How does a binder hold a surface where negative charges sit right beside greasy patches? That is the problem posed by this site on a Knr4/Smi1-like domain-containing protein from Flavobacteriales. Its glutamates and exposed loop backbone need polar partners to replace the water they lose on binding, while its hydrophobic side chains need a close fit in shape.

The target sequence is: MKTEITESENSITLADIQNVETEFNFTMPENLKKLYLKYNGGVVGDGYYEINSIKYGQVKIEDTIDSLQITEKHIPREYLPFASTAVGHILCIYIGNDSKKGQIYLFRYDEMEPTFYSKTLEEFFKINSIDDL

The starting binder is a 114-residue nanobody: DVQLQESGGGLVQAGGSLRLSCAASGSINDMWISGWWRQAPGKEREFVARISGQTRTFLADSVKGRFTISIDSAENTLALQMNRLKPEDTAVYYCFAIRKSGYWGQGTQVTVSS

Here is the predicted structure of the unmutated complex.
Amino acid sequence: MKTEITESENSITLADIQNVETEFNFTMPENLKKLYLKYNGGVVGDGYYEINSIKYGQVKIEDTIDSLQITEKHIPREYLPFASTAVGHILCIYIGNDSKKGQIYLFRYDEMEPTFYSKTLEEFFKINSIDDL
Amino acid sequence: DVQLQESGGGLVQAGGSLRLSCAASGSINDMWISGWWRQAPGKEREFVARISGQTRTFLADSVKGRFTISIDSAENTLALQMNRLKPEDTAVYYCFAIRKSGYWGQGTQVTVSS
Repeated sequence: MKTEITESENSITLADIQNVETEFNFTMPENLKKLYLKYNGGVVGDGYYEINSIKYGQVKIEDTIDSLQITEKHIPREYLPFASTAVGHILCIYIGNDSKKGQIYLFRYDEMEPTFYSKTLEEFFKINSIDDL
Repeated sequence: DVQLQESGGGLVQAGGSLRLSCAASGSINDMWISGWWRQAPGKEREFVARISGQTRTFLADSVKGRFTISIDSAENTLALQMNRLKPEDTAVYYCFAIRKSGYWGQGTQVTVSS
């Protein structure tokens, strides 16, 4: 296993995830829930990517949804933000009900259009299953 | 709109030190990510270091143990302390900060002579 996540925030529960889903009216994909139950945010590998935390920490999913999807309307609601690059481009998992479901997209902060990034969250982490992290 | 201005670059001998500063027109403490990238002639921009949430630091492997990143809240500046500099560290160093949009400085040249 080549990919590691470090510097995660305090652990959360399924109820904590359900609170965010309810507050912002979305359903988090099961593999992403599994990730957050194992690692509540953190720094990926060499540090180019950072996973946003839930409930605890300074850079949380709740803040990203509220700012980028609701207030600024920069990222459409079908693209659930969960991570960022070192330059602050936003990584999203597609949650819409179509053939793109589960795919990972990148939003650059100066562009309105997503860029396809990987077929699955597992591919993004270069693993077979979230359990392998 | 946040403006970022770097200072502290220059010419230094290998083994020496420099401290880069980045002054921000808005509150640096409100940024989700603040950090430094560098670009050598003919190369793509390379990650150096960042702070997220004012406290979580991460440095590229090539500079770990030699560089330190920090925020001075009172001065509203981001700093990069660069020690044991090598010729390979020669580059233009850019400050960046992200909250809703990305903000980049103009860059400051660091040249490390052998």

All structures and binding outcomes here come from calculation, and none from experiment. Residues are numbered sequentially along each chain, rather than by an antibody scheme.

At the start, all three binding loops touch the target. Trp32 in CDR1 lies against the target's Val59, Ser67 and Leu68, Arg50 and Arg56 in CDR2 pair with target glutamates, and Ile98 in CDR3 meets the target's Val87, Gly88 and Tyr109. Each candidate makes one or more swaps in the running best, the top binder so far, and is compared with it.

## Candidate 1: R99Y

What happens when tyrosine replaces Arg99 in CDR3?

Result: Computed binding goes up, and R99Y is kept. Neither residue holds a lasting contact with the target, but the neighboring Lys100 now rests against the target's Ser67. The benefit may be indirect, through the way the loop sits.

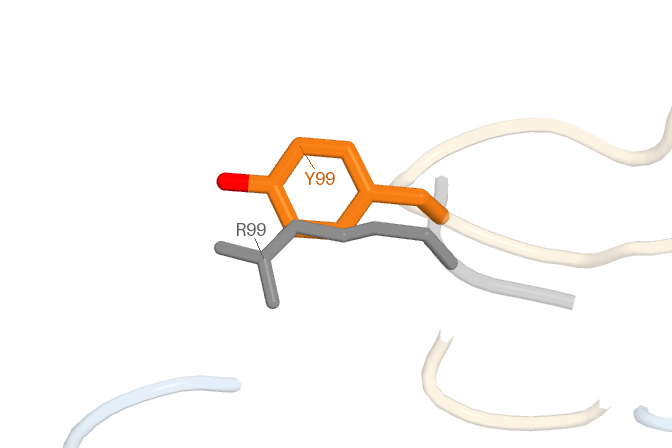
R99Y, with the old side chain gray and the new one orange; target residues, blue in these close-ups, are too distant to appear here. In every panel, a dashed line is a polar contact in that particular model; the text follows the consensus of the predictions, so the two can differ.

## Candidate 2: R50Y, R56L and G102N

Can tyrosine and leucine stand in for the CDR2 arginines, with asparagine at CDR3 position 102?

Result: This candidate scores far below the running best. It cannot be placed reliably on the target, so its contacts are unknown. Previously, Arg50 and Arg56 both formed salt bridges to the target's Glu50 and hydrogen bonded to its backbone, at Gly47 and Glu7 respectively. Losing that network is a likely cause, though no swap is isolated.

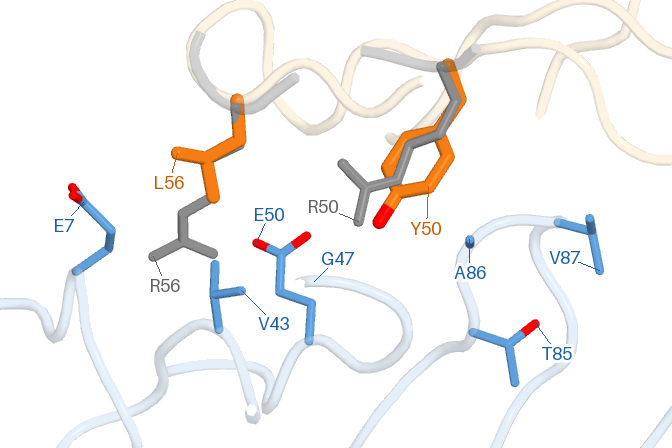
R50Y and R56L near target Glu7, Val43, Gly47, Glu50 and Ala86.

## Candidate 3: S101H

Does a histidine ring in place of CDR3's Ser101 make a difference?

Result: Computed binding is about level, so serine stays. Serine only grazes the target's Tyr109, and histidine grazes both Tyr109 and Glu72 without settling against either.

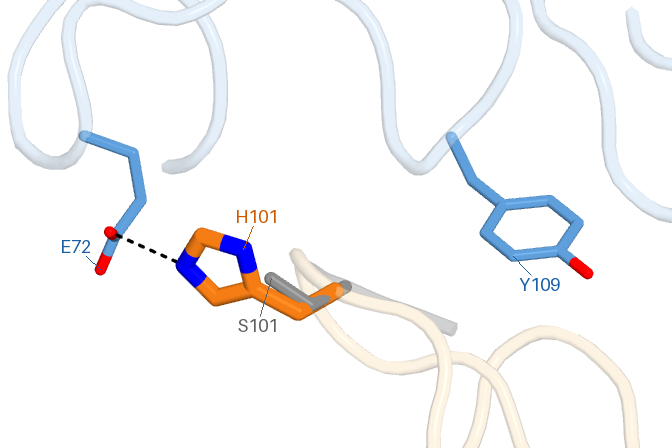
S101H beside target Glu72 and Tyr109.

## Candidate 4: K100G

What if Lys100 in CDR3 loses its side chain altogether?

Result: The calculation favors K100G, which joins the running best. Lysine lay against the target's Ser67, whereas glycine just brushes Ser67, Leu68 and His74. Elsewhere, the target's Ala86 gains a backbone hydrogen bond from binder Arg50 and loses its packing with binder Phe47. Glycine's backbone freedom may let the nanobody seat differently.

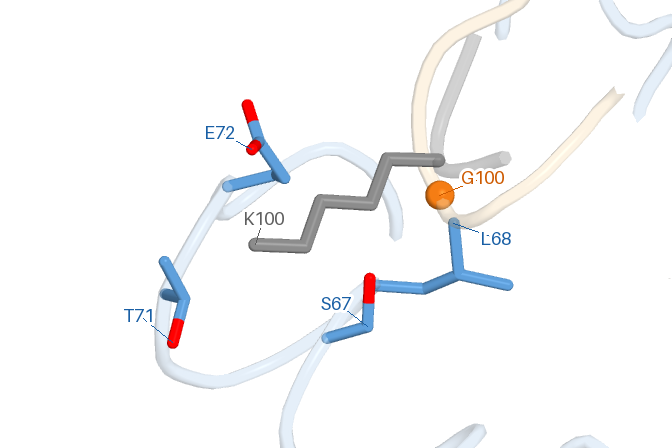
K100G facing target Ser67, Leu68, Thr71 and Glu72.

## Candidate 5: W32L

Can leucine do the job of Trp32 in CDR1?

Result: Computed binding goes down sharply, and tryptophan stays. Its broad ring covers the target's Val59 and the helix residues Thr64, Ser67 and Leu68, a patch leucine hardly reaches. Hydrogen bonds from binder Arg50 and Gln54 also vanish. This patch seems to need size as well as hydrophobicity.

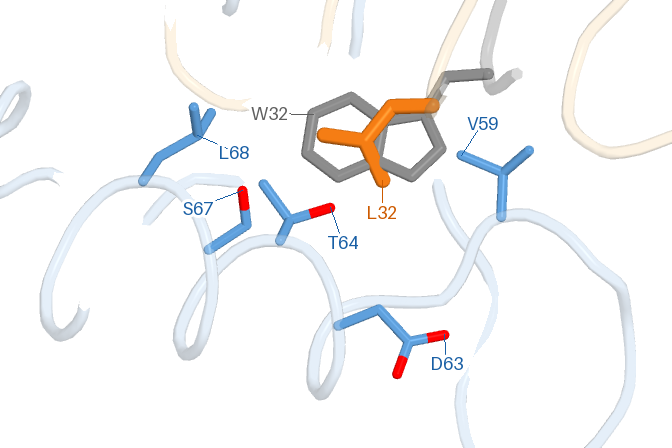
W32L against target Val59, Asp63, Thr64, Ser67 and Leu68.

## Candidate 6: G53V, F96M and Y103F

How does valine at CDR2 position 53 fare alongside methionine and phenylalanine in CDR3?

Result: The trio is strongly disfavored by the calculation and is dropped. No trustworthy bound arrangement emerges, and the old contacts explain little: Gly53 skimmed the target's Gln58, Phe96 skimmed its Val87, and Tyr103 had no stable partner. A change in loop shape is possible.

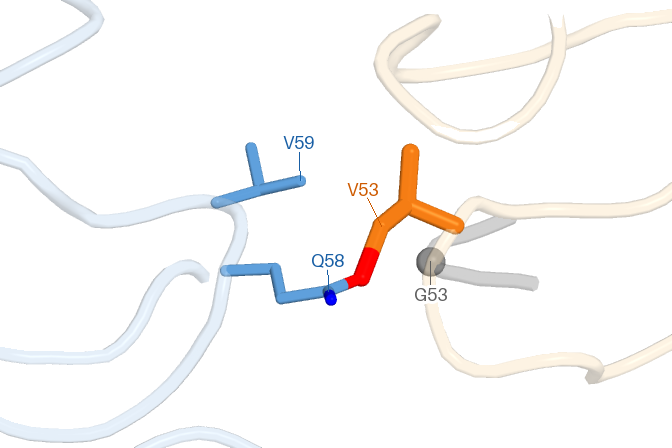
G53V near target Gln58 and Val59.

## Candidate 7: I33W

What does tryptophan do in place of Ile33 in CDR1?

Result: The swap is predicted to diminish binding greatly and is not kept. Isoleucine lightly touched the target's Thr85, Ala86 and Gly88. Tryptophan presses on Thr85 and Ala86 and hydrogen bonds to Ser84, but binder Arg50 and Gln54 lose their hydrogen bonds to target Ala86 and Gln58. In this arrangement, the ring may disturb more than it adds.

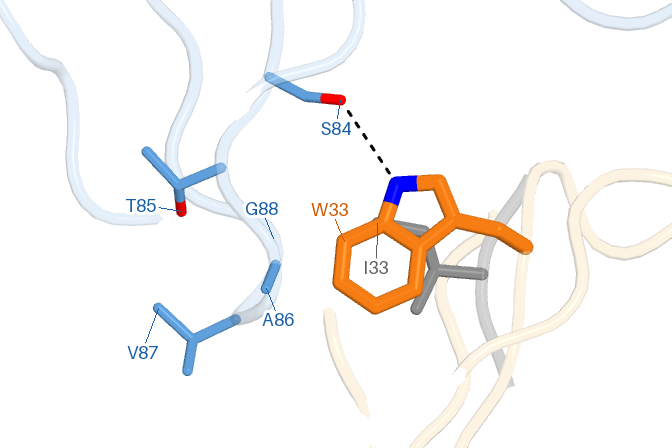
I33W beside the target stretch from Ser84 to Gly88.

## Candidate 8: S52T

How much does an extra methyl group matter at Ser52 in CDR2?

Result: S52T scores far below the running best and is set aside. Threonine keeps serine's hydrogen bond to the target's Glu50 and adds packing there, while binder Gln54 loses its hydrogen bond to target Gln58. These modest changes do not readily explain so large a drop.

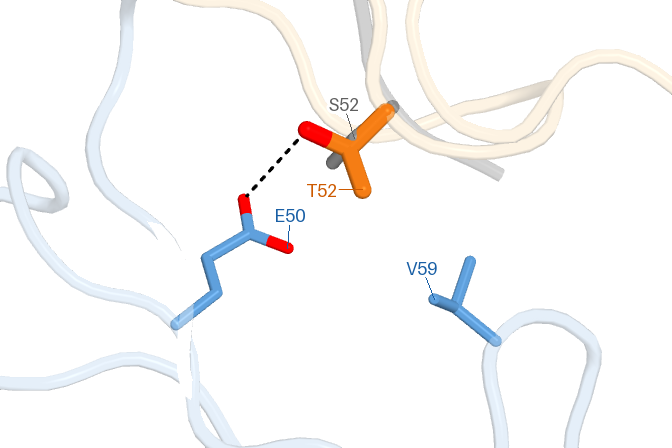
S52T with target Glu50 and Val59.

## Candidate 9: I33V

What about trimming Ile33 to valine?

Result: Computed binding goes down, so the running best stands. Of isoleucine's light contacts, valine retains only the target's Ala86. Binder Arg50 loses its hydrogen bond to that alanine as Phe47 regains packing on it, apparently a poor exchange.

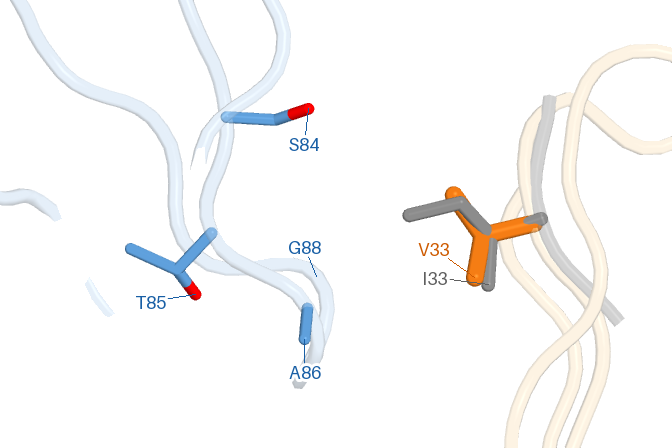
I33V near target Ser84, Thr85, Ala86 and Gly88.

## Candidate 10: N29S, S52T and G102I

What happens when S52T comes with serine at CDR1 position 29 and isoleucine at CDR3 position 102?

Result: Together they are predicted to boost binding, and all three carry forward. Ile102 packs against the target's Tyr109, which glycine scarcely reached. Thr52 again bonds to and leans on target Glu50, while Ser29 gives up a faint contact with target Gln58. Binder Arg56 also gains a salt bridge to target Glu9.

Covering the tyrosine ring is a plausible benefit, but the credit belongs to the set. A swap disfavored alone can be part of a favored combination.

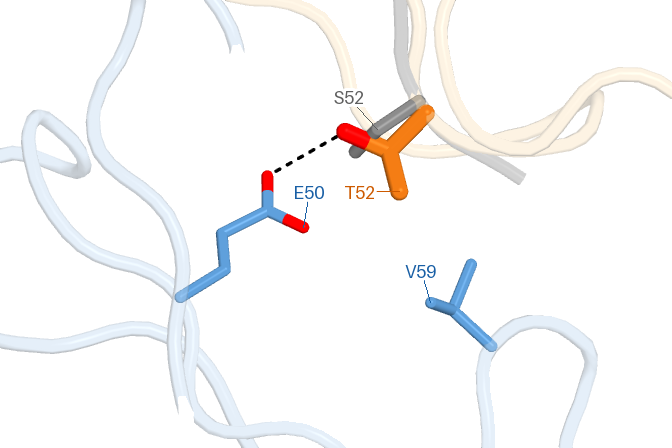
S52T, one of this candidate's swaps, beside target Glu50 and Val59.

## Candidate 11: D30S and I98M

What follows from removing a CDR1 charge and making Ile98 in CDR3 a methionine?

Result: The calculation disfavors the pair, and neither is kept. Methionine still meets the target's Gly88 but trades Tyr109 for Ile90. Ser30 brushes target Gln58, where aspartate had no regular contact, and binder Arg56 loses packing on target Gly42.

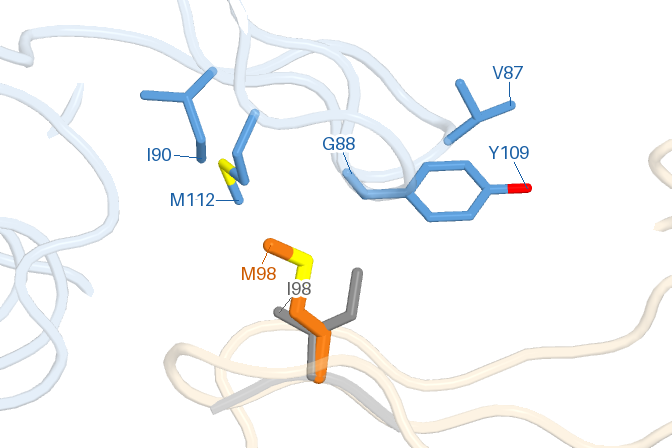
I98M among target Val87, Gly88, Ile90, Tyr109 and Met112.

## Candidate 12: D30S

What does D30S do alone?

Result: It scores about even with the running best, which keeps Asp30. Neither side chain engages the target consistently, and Arg56 again leaves target Gly42. This points to I98M as the likely liability in the previous pair, perhaps because branched isoleucine fits the target's Tyr109 better than flexible methionine does.

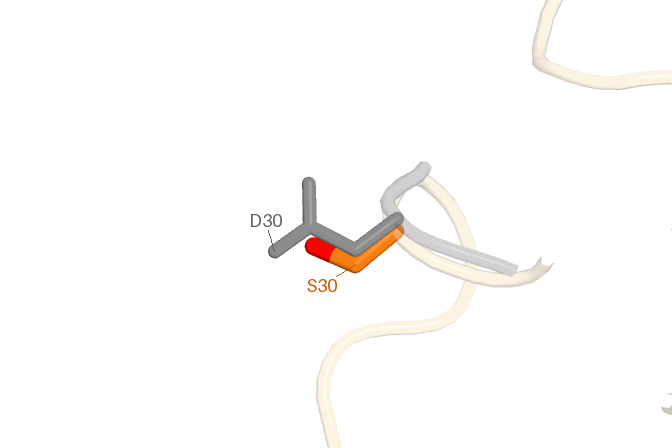
D30S, with no target residue near enough to be drawn.

## Candidate 13: Q54E and F58Y

How does CDR2 respond to an acid at position 54 and a hydroxyl on Phe58?

Result: Computed binding goes up, and both swaps enter the running best. Tyr58 covers the target's Gly47, Tyr48 and Ala86 just as phenylalanine did. The backbone hydrogen bond to target Gln58 passes from binder position 54 to Ser29, leaving Glu54 only a glancing contact. The contacts offer no clear reason for the gain.

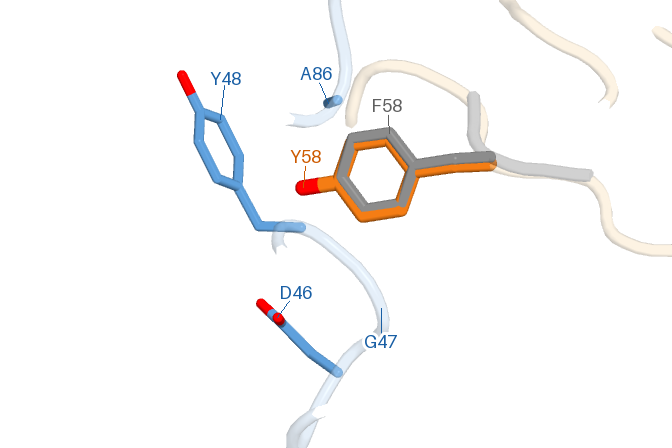
F58Y against target Asp46, Gly47, Tyr48 and Ala86.

## Candidate 14: I33L, R50K and S101Q

What comes of one swap in each loop, each staying within its chemical class?

Result: Computed binding goes down steeply, and the set is discarded. Lys50 preserves the salt bridge to the target's Glu50 but loses arginine's hydrogen bonds to the backbone of Gly47 and Ala86. Binder positions 33 and 101 touch only lightly before and after. Arginine's forked hydrogen-bonding head may therefore matter beyond its charge, although R50K is not tested alone.

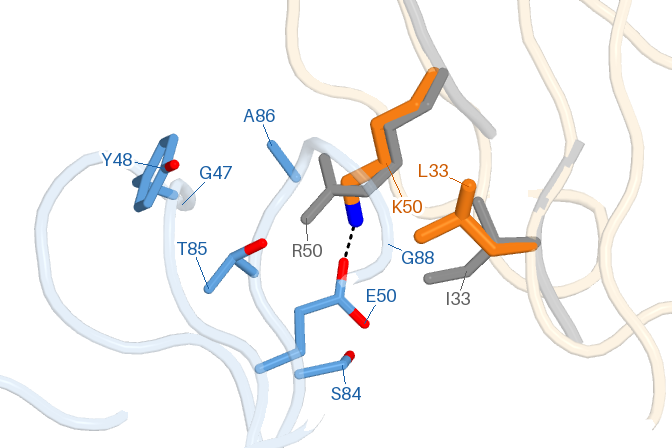
R50K and I33L near target Gly47, Glu50, Thr85, Ala86 and Gly88.

## Candidate 15: I33W

How does tryptophan at position 33 fare in the current running best?

Result: This time I33W is favored by the calculation and is kept. Where isoleucine made only faint contacts, the ring packs against the target's Val59, Ser84, Gly88 and Ile90. The binder's Met31 backbone and Thr52 also engage target Gln58.

In candidate 7, the same ring lay on target Thr85 and Ala86. The swaps adopted since then seem to let it reach a more hydrophobic spot, though which ones do so is unknown.

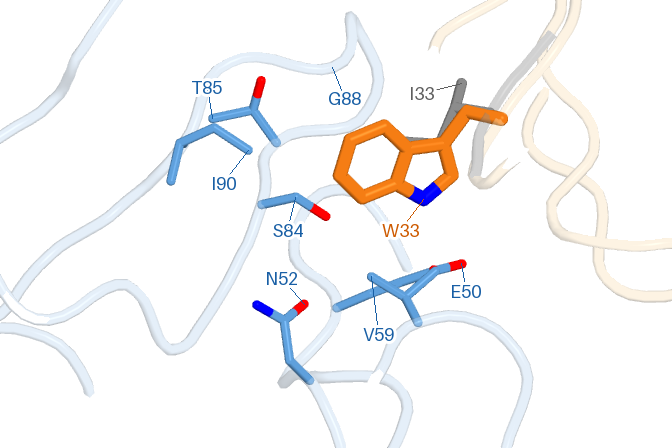
I33W among target Val59, Ser84, Thr85, Gly88 and Ile90.

## Candidate 16: M31Y and G100W

What do aromatic rings bring at CDR1 position 31 and CDR3 position 100?

Result: The pair scores far below the running best and is dropped. Trp100 lies against the target's Ser67 and Thr71, making more contact than glycine did. However, position 31 loses its backbone hydrogen bond to target Gln58, and binder Trp33 comes off target Gly88. Added bulk at either site may unseat CDR1.

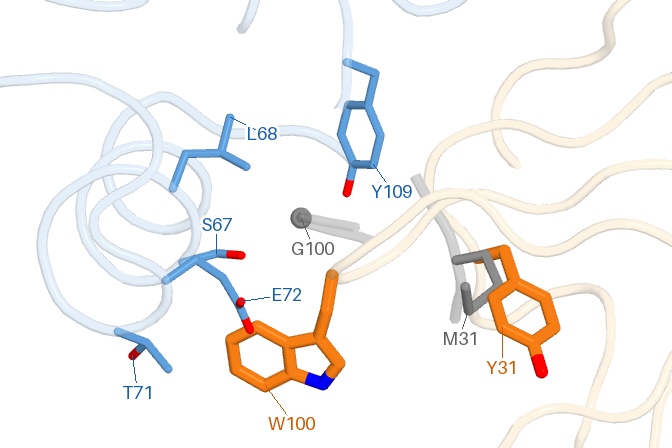
G100W and M31Y, shown with target Ser67, Leu68, Thr71, Glu72 and Tyr109.

## Candidate 17: G53P

What if proline stiffens CDR2 at Gly53?

Result: G53P is predicted to diminish binding by a wide margin, so glycine stays. Proline sits more firmly on the target's Gln58, but binder Thr52 loses its hydrogen bond to target Glu50, and Trp33 leaves target Val59 and Ile90. The loop may need glycine's flexibility or small size, which would also fit the valine-containing candidate 6.

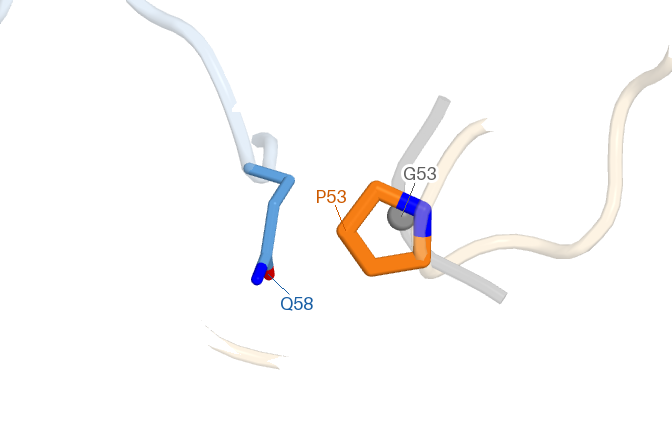
G53P next to target Gln58.

## Candidate 18: G100S

How does a small polar side chain suit position 100?

Result: The calculation strongly disfavors serine, and Gly100 remains. Serine rests on the target's Glu72, where glycine skimmed Ser67 and Leu68, and binder Thr52 loses its packing on target Gln58. That hardly accounts for the size of the drop. Since glycine also scores above lysine, backbone shape may be what counts here.

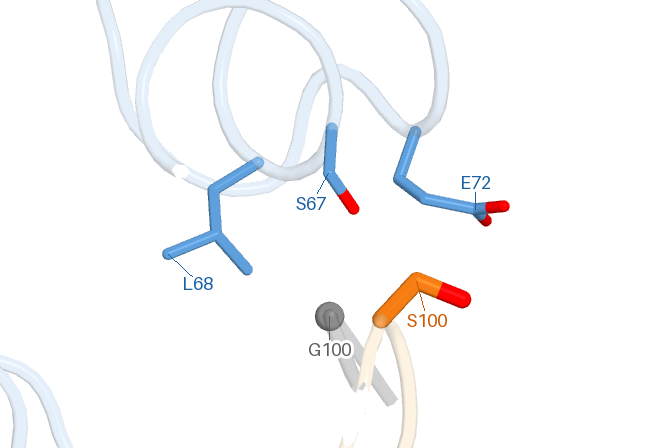
G100S near target Ser67, Leu68 and Glu72.

## The resulting design

Candidate 15 is the overall best. It carries N29S, I33W, S52T, Q54E, F58Y, R99Y, K100G and G102I, scores far above the start, and has a confidently predicted interface.

Its sequence is: DVQLQESGGGLVQAGGSLRLSCAASGSISDMWWSGWWRQAPGKEREFVARITGETRTYLADSVKGRFTISIDSAENTLALQMNRLKPEDTAVYYCFAIYGSIYWGQGTQVTVSS

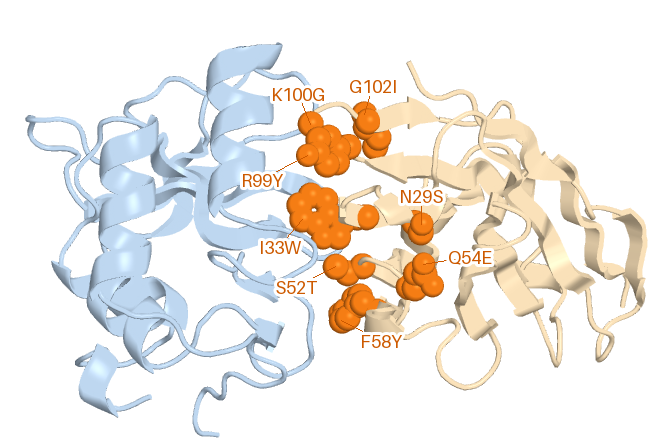
The whole complex, with the target pale blue, the binder pale orange and side chains that differ from the start as orange spheres.

## What this target wants

The predictions favor large aromatic rings in CDR1: Trp32 on the target's Val59 and adjacent helix, and Trp33 where the rest of the binder lets it reach target Val59 and Ile90. The same loop's backbone hydrogen bonds to target Gln58.

For the acidic patch, they favor Arg50 and Arg56, which pair with target Glu50 and also bond to target backbone, with a hydroxyl at binder position 52 alongside. Hydrophobic packing completes the modelled interface: binder Ile98 and Ile102 meet target Tyr109, while binder Trp37, Phe47 and Tyr58 cover the area around target Ala86 and Val87.

The calculation disfavors shrinking Trp32 or replacing Gly53 or Gly100, as well as combinations that remove either arginine or Ile98. Extra contact at one position is a poor guide when contacts elsewhere give way, and a swap's predicted effect can reverse once other binder residues change.